The target is ATP synthase subunit delta from Brachyspira.

Target sequence: MNSNEEKLLTPAASAIFNIAKEAGLINEIYKELKECSKLFEDEEIKKYFDDKKIDKREKTKLVEKKLKSIFSKEIFSFINLLIENELIDELANIADIYGKMLDEYNNTVRVKIIASCSINEDTIKKIIDTIKTFSDKKIEYTIEVDDSLIGGIIVNIGDTVYDYSIKNQINMMKNRFV

Starting minibinder sequence: SPPLNRAERRLKRDFEREARGFVAVFNEALRRARSPEDRLRAAVNYLQAARPAIDRYDREMRRLKRARQ

Co-folded model of the target and the binder:
């Protein structure tokens, strides 16, 4: 999702975020947004809701019968509004922007650690402690293994990438001598 | 990435002029809104109006940048 797309979707994400905040349900609404976005990305469900030959009223009736008792009235109303405007395909992107707003509200930074092989808890702790020297935010992290890294780690802190892989070090040496 | 060339700058200026139009409609809708539901509807209507323009801008910008190669 590029910068122009994010700017376009931010008013809708902000509007649902403020509704959730007034209701005291910002975390619950986020969980429901993510669950709904996964539901609407299912192959058969996506085909049905992307089919313009199906009347919008039939789509909203189906949502009412299947989803009304499962999700909050806030999410149910939002989903229907998106369907009425042929925008249900933006739900996943809106949920992602909502998640960024929630992280900011909770003073939280997302950290992704990508390593060439499994790393131990001591190494994880050192990475997290280093981040704490320049951030007082709550840290939520995930760890992935990527065999294509020759060695070392990549640490994504929010939108910023710190690439300490051996692959990157070799590339940086090549660029110095070209 | 390289700075925008003349064609790319023209495309960006034209898009920004168009965007000011649907932003103005959105801001007016927000000024008239009486409920959180009104504000949400204004935001969704804005998205519906603006999305074709953003898709066109993104498509044309990709075409122009590809033509540099």
């Amino acid at each position: 999702m590029n910068s122009n797309e994010e700017k376009l979707l931010t008013p809708a994400a902000s509007a649902i975020f403020n509704i959730a905040k007034e209701a005291g349900l910002i975390n619950e609404i986020y969980k429901e947004l993510k669950e709904c976005s996964k539901l609407f990305e299912d192959e058969e469900i996506k085909k049905y809701f992307d089919d313009k030959k199906i009347d919008k009223r039939e789509k909203t009736k189906l949502v009412e019968k299947k989803l009304k008792s499962i999700f909050s009235k806030e999410i149910f109303s939002f989903i229907n509004l998106l369907i009425e405007n042929e925008l249900i395909d933006e739900l996943a992107n809106i949920a992602d922007i909502y998640g960024k707003m929630l992280d900011e509200y909770n003073n939280t930074v997302r950290v992704k650690i990508i390593a060439s092989c499994s790393i131990n808890e001591d190494t994880i702790k050192k990475i997290i402690d280093t981040i704490k020297t320049f951030s007082d935010k709550k840290i939520e992290y995930t760890i992935e293994v990527d065999d294509s890294l020759i060695g070392g780690i990549i640490v994504n802190i929010g939108d910023t990438v710190y690439d300490y892989s051996i692959k990157n070090q070799i590339n940086m040496m090549k660029n110095r001598f070209v | 990435s390289p700075p925008l060339n003349r064609a790319e700058r023209r495309l960006k200026r034209d898009f920004e002029r168009e965007a000011r139009g649907f932003v103005a409609v959105f801001n007016e809708a927000l000024r008239r809104a009486r409920s959180p539901e009104d504000r949400l509807r204004a935001a969704v209507n804005y998205l519906q109006a603006a999305r074709p323009a953003i898709d066109r801008y993104d498509r044309e910008m990709r075409r122009l940048k590809r033509a540099r190669q």

All structures and effects on binding here are a model's predictions, not measurements.

## Design 1: L40M

Q: Leu40, in the binder's second helix, rests against target Ala15, Ile19, Phe78 and Leu81. Should L40M go into an affinity-maturation round?

A: No; it is predicted to undermine binding, so leucine stays. No reliable complex emerges. Flexible methionine may fit this hydrophobic patch less well in the starting design.

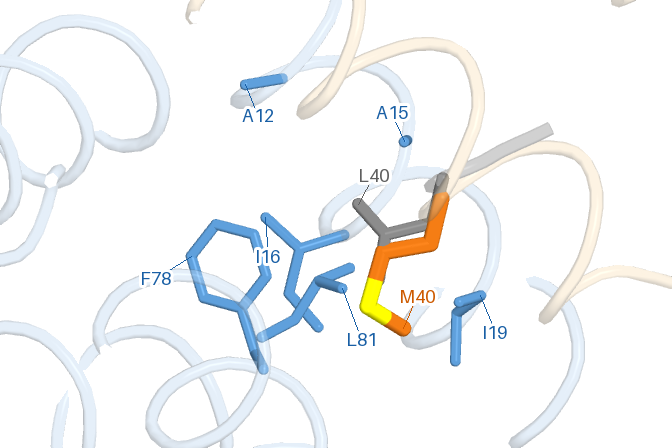
L40M, with the old side chain gray, the new one orange, and target residues including Ala15, Ile19, Phe78 and Leu81 blue. Throughout, dashed lines are the polar contacts of just the one model drawn; only those that persist from model to model count as bonds in the text.

## Design 2: Y57M

Q: Binder Tyr57, late in the second helix, only grazes target Asn4. Could Y57M weaken the interaction?

A: Yes, weaker binding is predicted, and the swap is dropped. The binder's placement becomes uncertain, which tyrosine's faint contact does not explain.

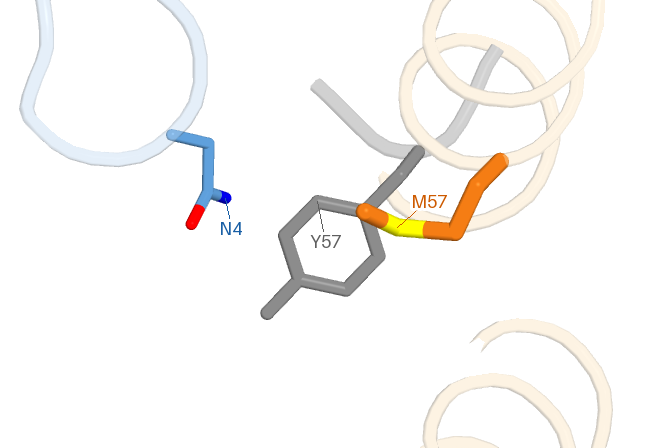
Y57M beside target Asn4.

## Design 3: Y46F

Q: Tyr46, in the binder's second helix, lies against target Leu8 and Pro11. True or false: the Y46F variant and the best design so far bind about equally?

A: False; the variant is predicted to bind worse, so tyrosine remains. There is no dependable pose to inspect, but the hydroxyl, the only group removed, may matter.

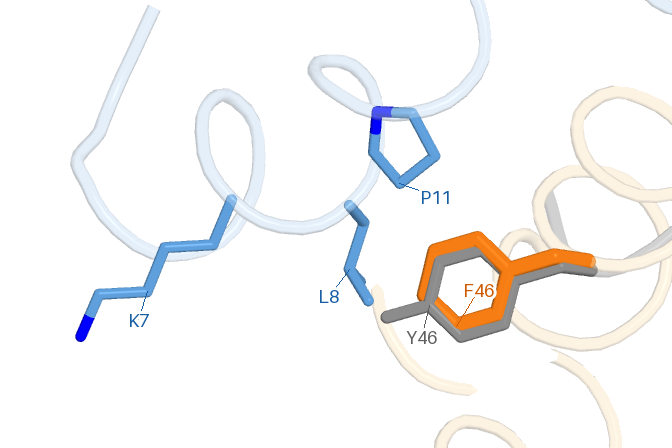
Y46F with target Lys7, Leu8 and Pro11.

## Design 4: F26M

Q: Phe26, in the binder's first helix, touches target Pro11. Does F26M bring stronger binding?

A: Yes, predicted binding improves, and the swap is carried forward. Met26 still touches Pro11; a flexible chain may settle against the proline more easily than a rigid ring.

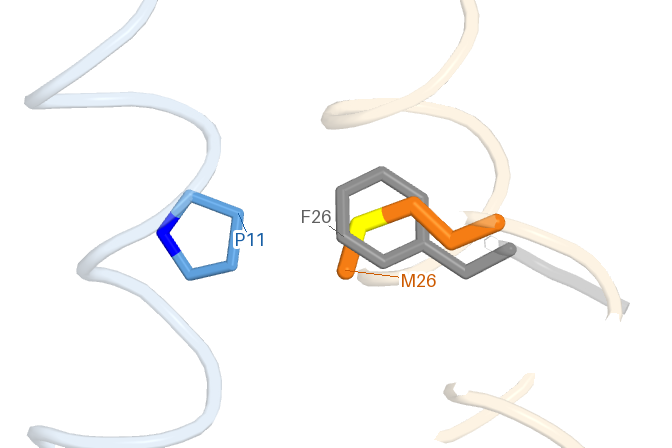
F26M beside target Pro11.

## Design 5: D58Y

Q: Binder Asp58, late in the second helix, hydrogen-bonds to target Asn2. Is D58Y worth taking forward?

A: No; predicted binding falls sharply, and the binder cannot be placed with confidence. A bulky ring may suit this polar end of the target poorly.

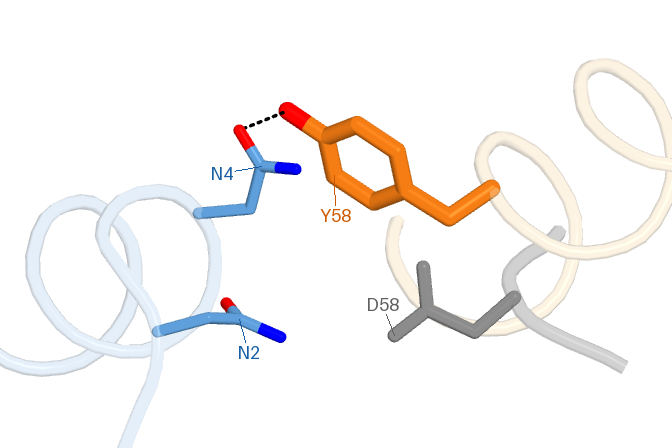
D58Y with target Asn2 and Asn4.

## Design 6: A43Y

Q: Ala43, in the binder's second helix, sits against target Pro11 and Ala12. Could A43Y weaken the interaction?

A: Yes, it is expected to, so alanine stays. The binder adopts a different pose, with Tyr43 against target Leu39, Asp42 and Ile45 and hydrogen-bonded to Asp42. The original site probably lacks room for the ring.

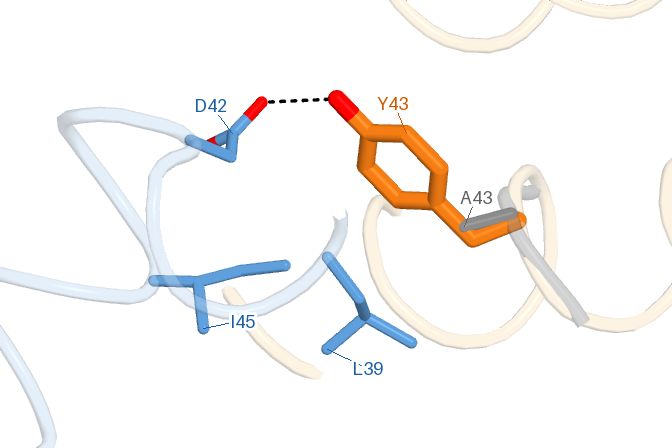
A43Y with target Leu39, Asp42 and Ile45, the old binder laid onto the new pose.

## Design 7: L47V

Q: Binder Leu47, midway along the second helix, contacts target Leu8, Leu9, Leu87 and Glu90. True or false: L47V leaves binding about the same?

A: False; modelled binding is stronger, making F26M/L47V the best design so far. Val47 keeps the leucine contacts but no longer reaches Glu90, while binder Ile54 now meets target Asn4. The shorter side chain may seat the helix more comfortably.

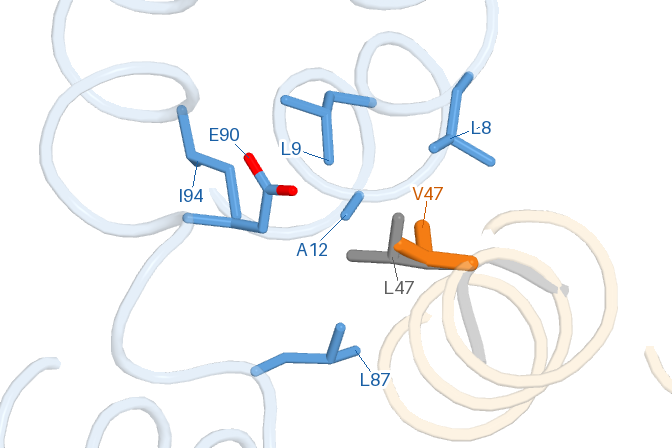
L47V among target residues including Leu8, Leu9, Leu87 and Glu90.

## Design 8: L40M

Q: In the F26M/L47V binder, Leu40 touches target Ala15, Ile16, Ile19, Phe78 and Leu81. Does L40M strengthen binding here?

A: No; predicted binding roughly matches the best design so far, and leucine stays. Met40 trades target Ala15 and Ile16 for Ser77, and binder Ala43 loses target Ala12. Since this swap fares worse in the starting design, its cost seems to depend on the surrounding residues.

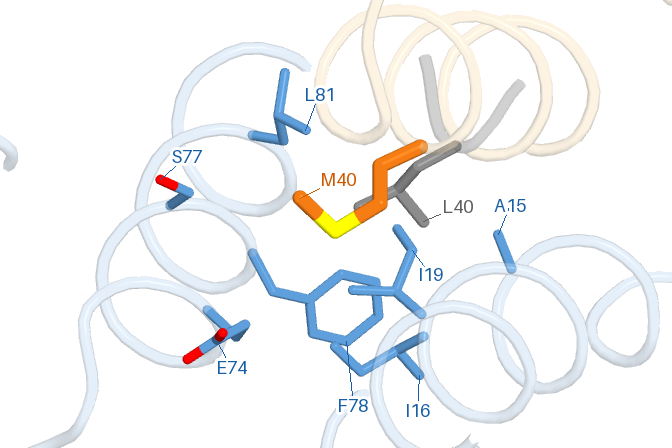
L40M among target residues including Ala15, Ile16, Ile19, Ser77, Phe78 and Leu81.

## Design 9: R51W

Q: Arg51, in the binder's second helix, forms salt bridges with target Asp89 and Glu90, hydrogen-bonds to the Glu86 backbone, and lies against Leu8, Leu87 and Glu90. Should R51W go into affinity maturation?

A: No; it is predicted to damage binding severely, leaving no trustworthy pose. Tryptophan has no positive charge to offer this acidic patch, which is the likely cause.

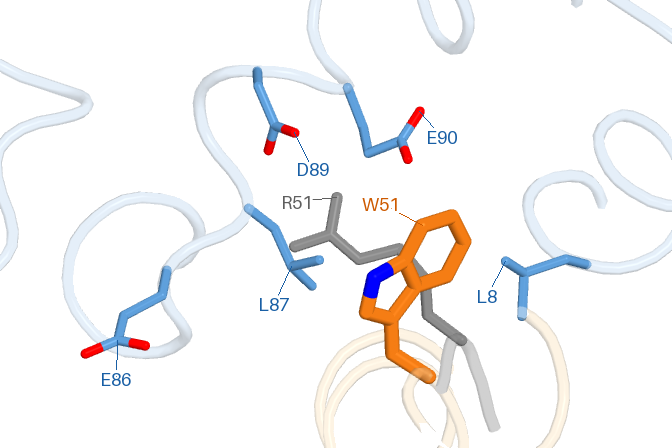
R51W laid onto the earlier design's pose, with target Leu8, Glu86, Leu87, Asp89 and Glu90.

## Design 10: R41A

Q: Binder Arg41, early in the second helix, touches target Leu81 and forms a salt bridge with Glu84. Could R41A weaken the interaction?

A: Yes, computed binding is far weaker, so arginine remains. Ala41 still touches Leu81, but the salt bridge is gone. Binder Ala43, Tyr46 and Arg51 also lose their packing against target Ala12, Leu8 and Glu90, respectively, suggesting that Arg41 helps position the helix.

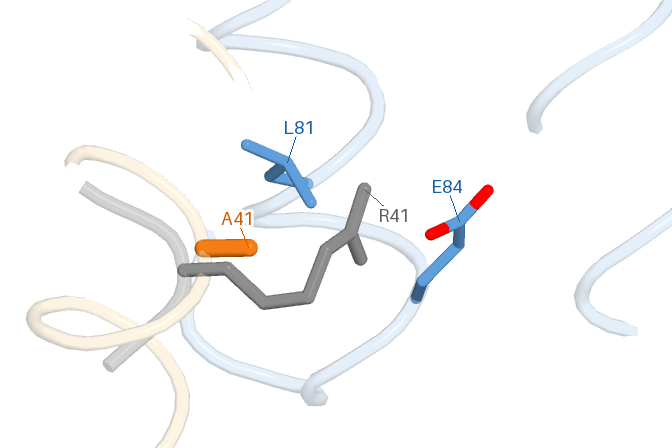
R41A with target Leu81 and Glu84.

## Design 11: I54Y

Q: Ile54, in the binder's second helix, meets target Asn4 and Leu8. True or false: the I54Y variant binds about as well as the best design so far?

A: False; it is predicted to bind far better, and I54Y joins F26M/L47V. Tyr54 meets the same residues, perhaps covering them more fully with its broad ring. Binder Tyr57 now rests on target Asn4, although binder Ala43 loses target Ala12 and binder Asp58 loses its hydrogen bond to target Asn2.

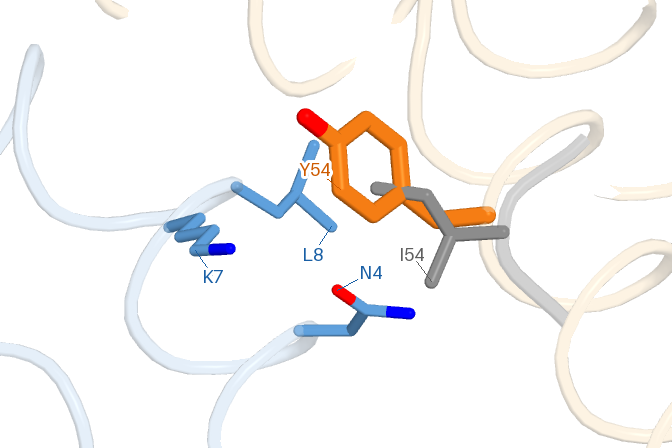
I54Y with target Asn4, Lys7 and Leu8.

## Design 12: V44Y

Q: Val44, in the binder's second helix, nestles against target Phe78, Leu81, Leu82 and Asn85. Does V44Y bring stronger binding?

A: No; predicted binding weakens greatly, and valine stays. Tyr44 additionally reaches target Ala12 and Leu87, but binder Arg41, Val47 and Gln48 lose target Leu81, Leu9 and Asn85, respectively. The ring probably wedges its neighbours away from the surface.

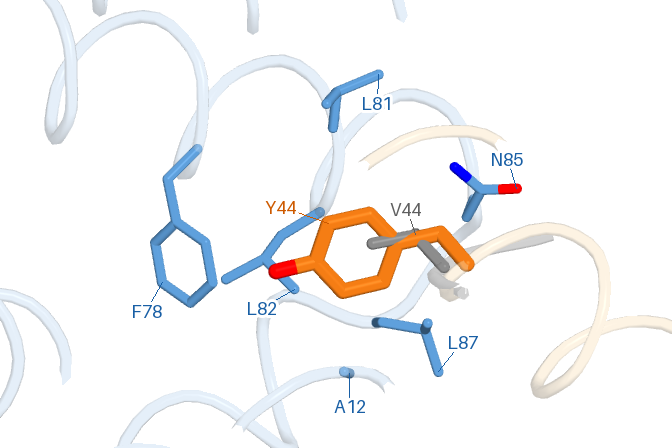
V44Y with target Ala12, Phe78, Leu81, Leu82, Asn85 and Leu87.

## Design 13: N45H

Q: Asn45, in the binder's second helix, just brushes target Asn85. Does N45H belong in an affinity-maturation round?

A: It is optional; predicted binding is about the same, and the swap is not kept. His45 also only skims Asn85, so this position probably contributes little.

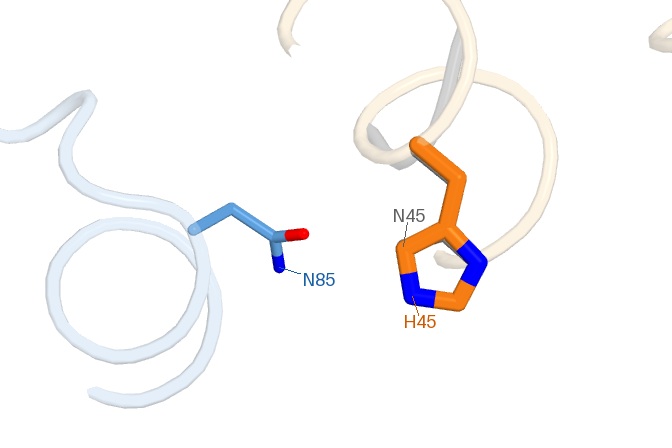
N45H beside target Asn85.

## Design 14: R51V

Q: Binder Arg51 still pairs with target Asp89 and Glu90, hydrogen-bonds to the Glu86 backbone, and touches Leu8 and Leu87. Could R51V weaken the interaction?

A: Yes, a large loss is predicted, so arginine stays. No convincing complex emerges. With both small and large hydrophobic replacements faring badly, the position probably needs arginine's charge and hydrogen bonding.

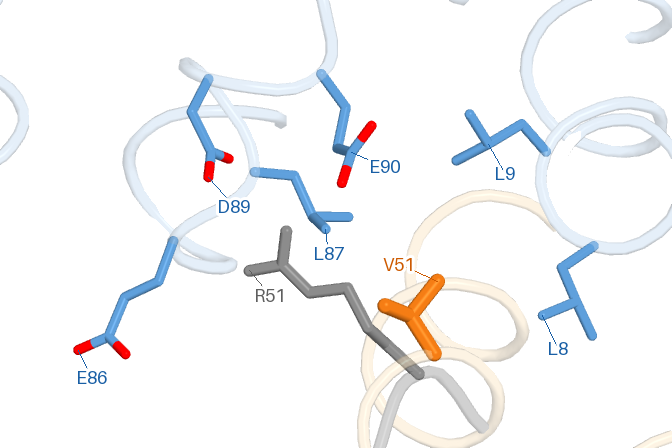
R51V among target residues including Glu86, Leu87, Asp89 and Glu90.

## Design 15: Q48S

Q: Gln48, midway along the binder's second helix, leans on target Asn85. True or false: the Q48S variant and the best design so far bind about equally?

A: True, according to the prediction, and glutamine is retained. Ser48 also reaches Asn85, so the longer side chain seems dispensable.

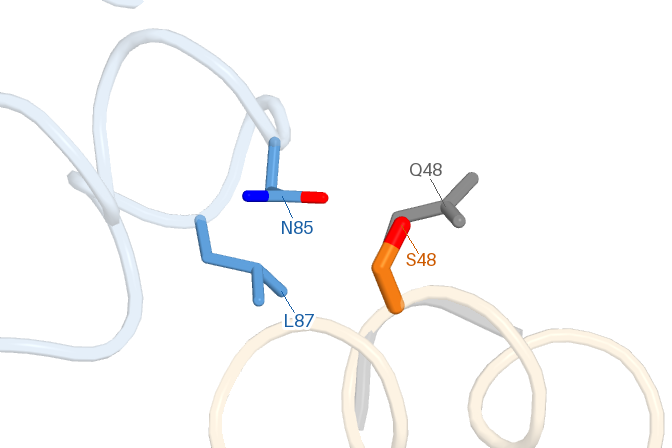
Q48S with target Asn85 and Leu87.

## What the predictions favor

The best design overall is F26M/L47V/I54Y. It has a confidently modelled interface and is predicted to bind far better than the start.

Final sequence: SPPLNRAERRLKRDFEREARGFVAVMNEALRRARSPEDRLRAAVNYVQAARPAYDRYDREMRRLKRARQ

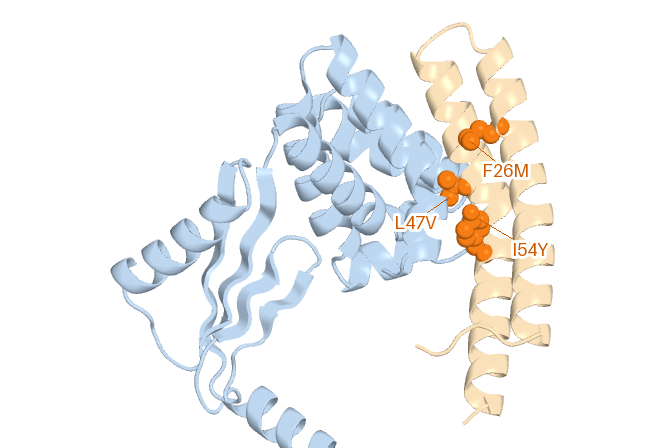
The final complex, with the target pale blue, the binder pale orange and the F26M/L47V/I54Y side chains as orange spheres.

The predictions favor a second helix whose hydrophobic side chains are sized to the target's surface. On the binder, that means Leu40 against target Ile19, Phe78 and Leu81, small Ala43 against Pro11, compact Val44 against Leu81 and Leu82, and Val47 against Leu8, Leu9 and Leu87. Tyrosines suit binder positions 46, 54 and 57, along the target stretch from Asn4 to Pro11, and methionine suits position 26 in the first helix.

Polar binder residues matter too. Arg51 complements target Asp89 and Glu90, and Asp58 hydrogen-bonds to target Asn4 in the final model. Binder Arg41 is strongly preferred over alanine, although its salt bridge with target Glu84 does not appear in that model. Binder positions 45 and 48 tolerate the polar swaps tried. The predictions argue against bulky rings at 43, 44 or 58, and against giving up the arginine at 41 or 51.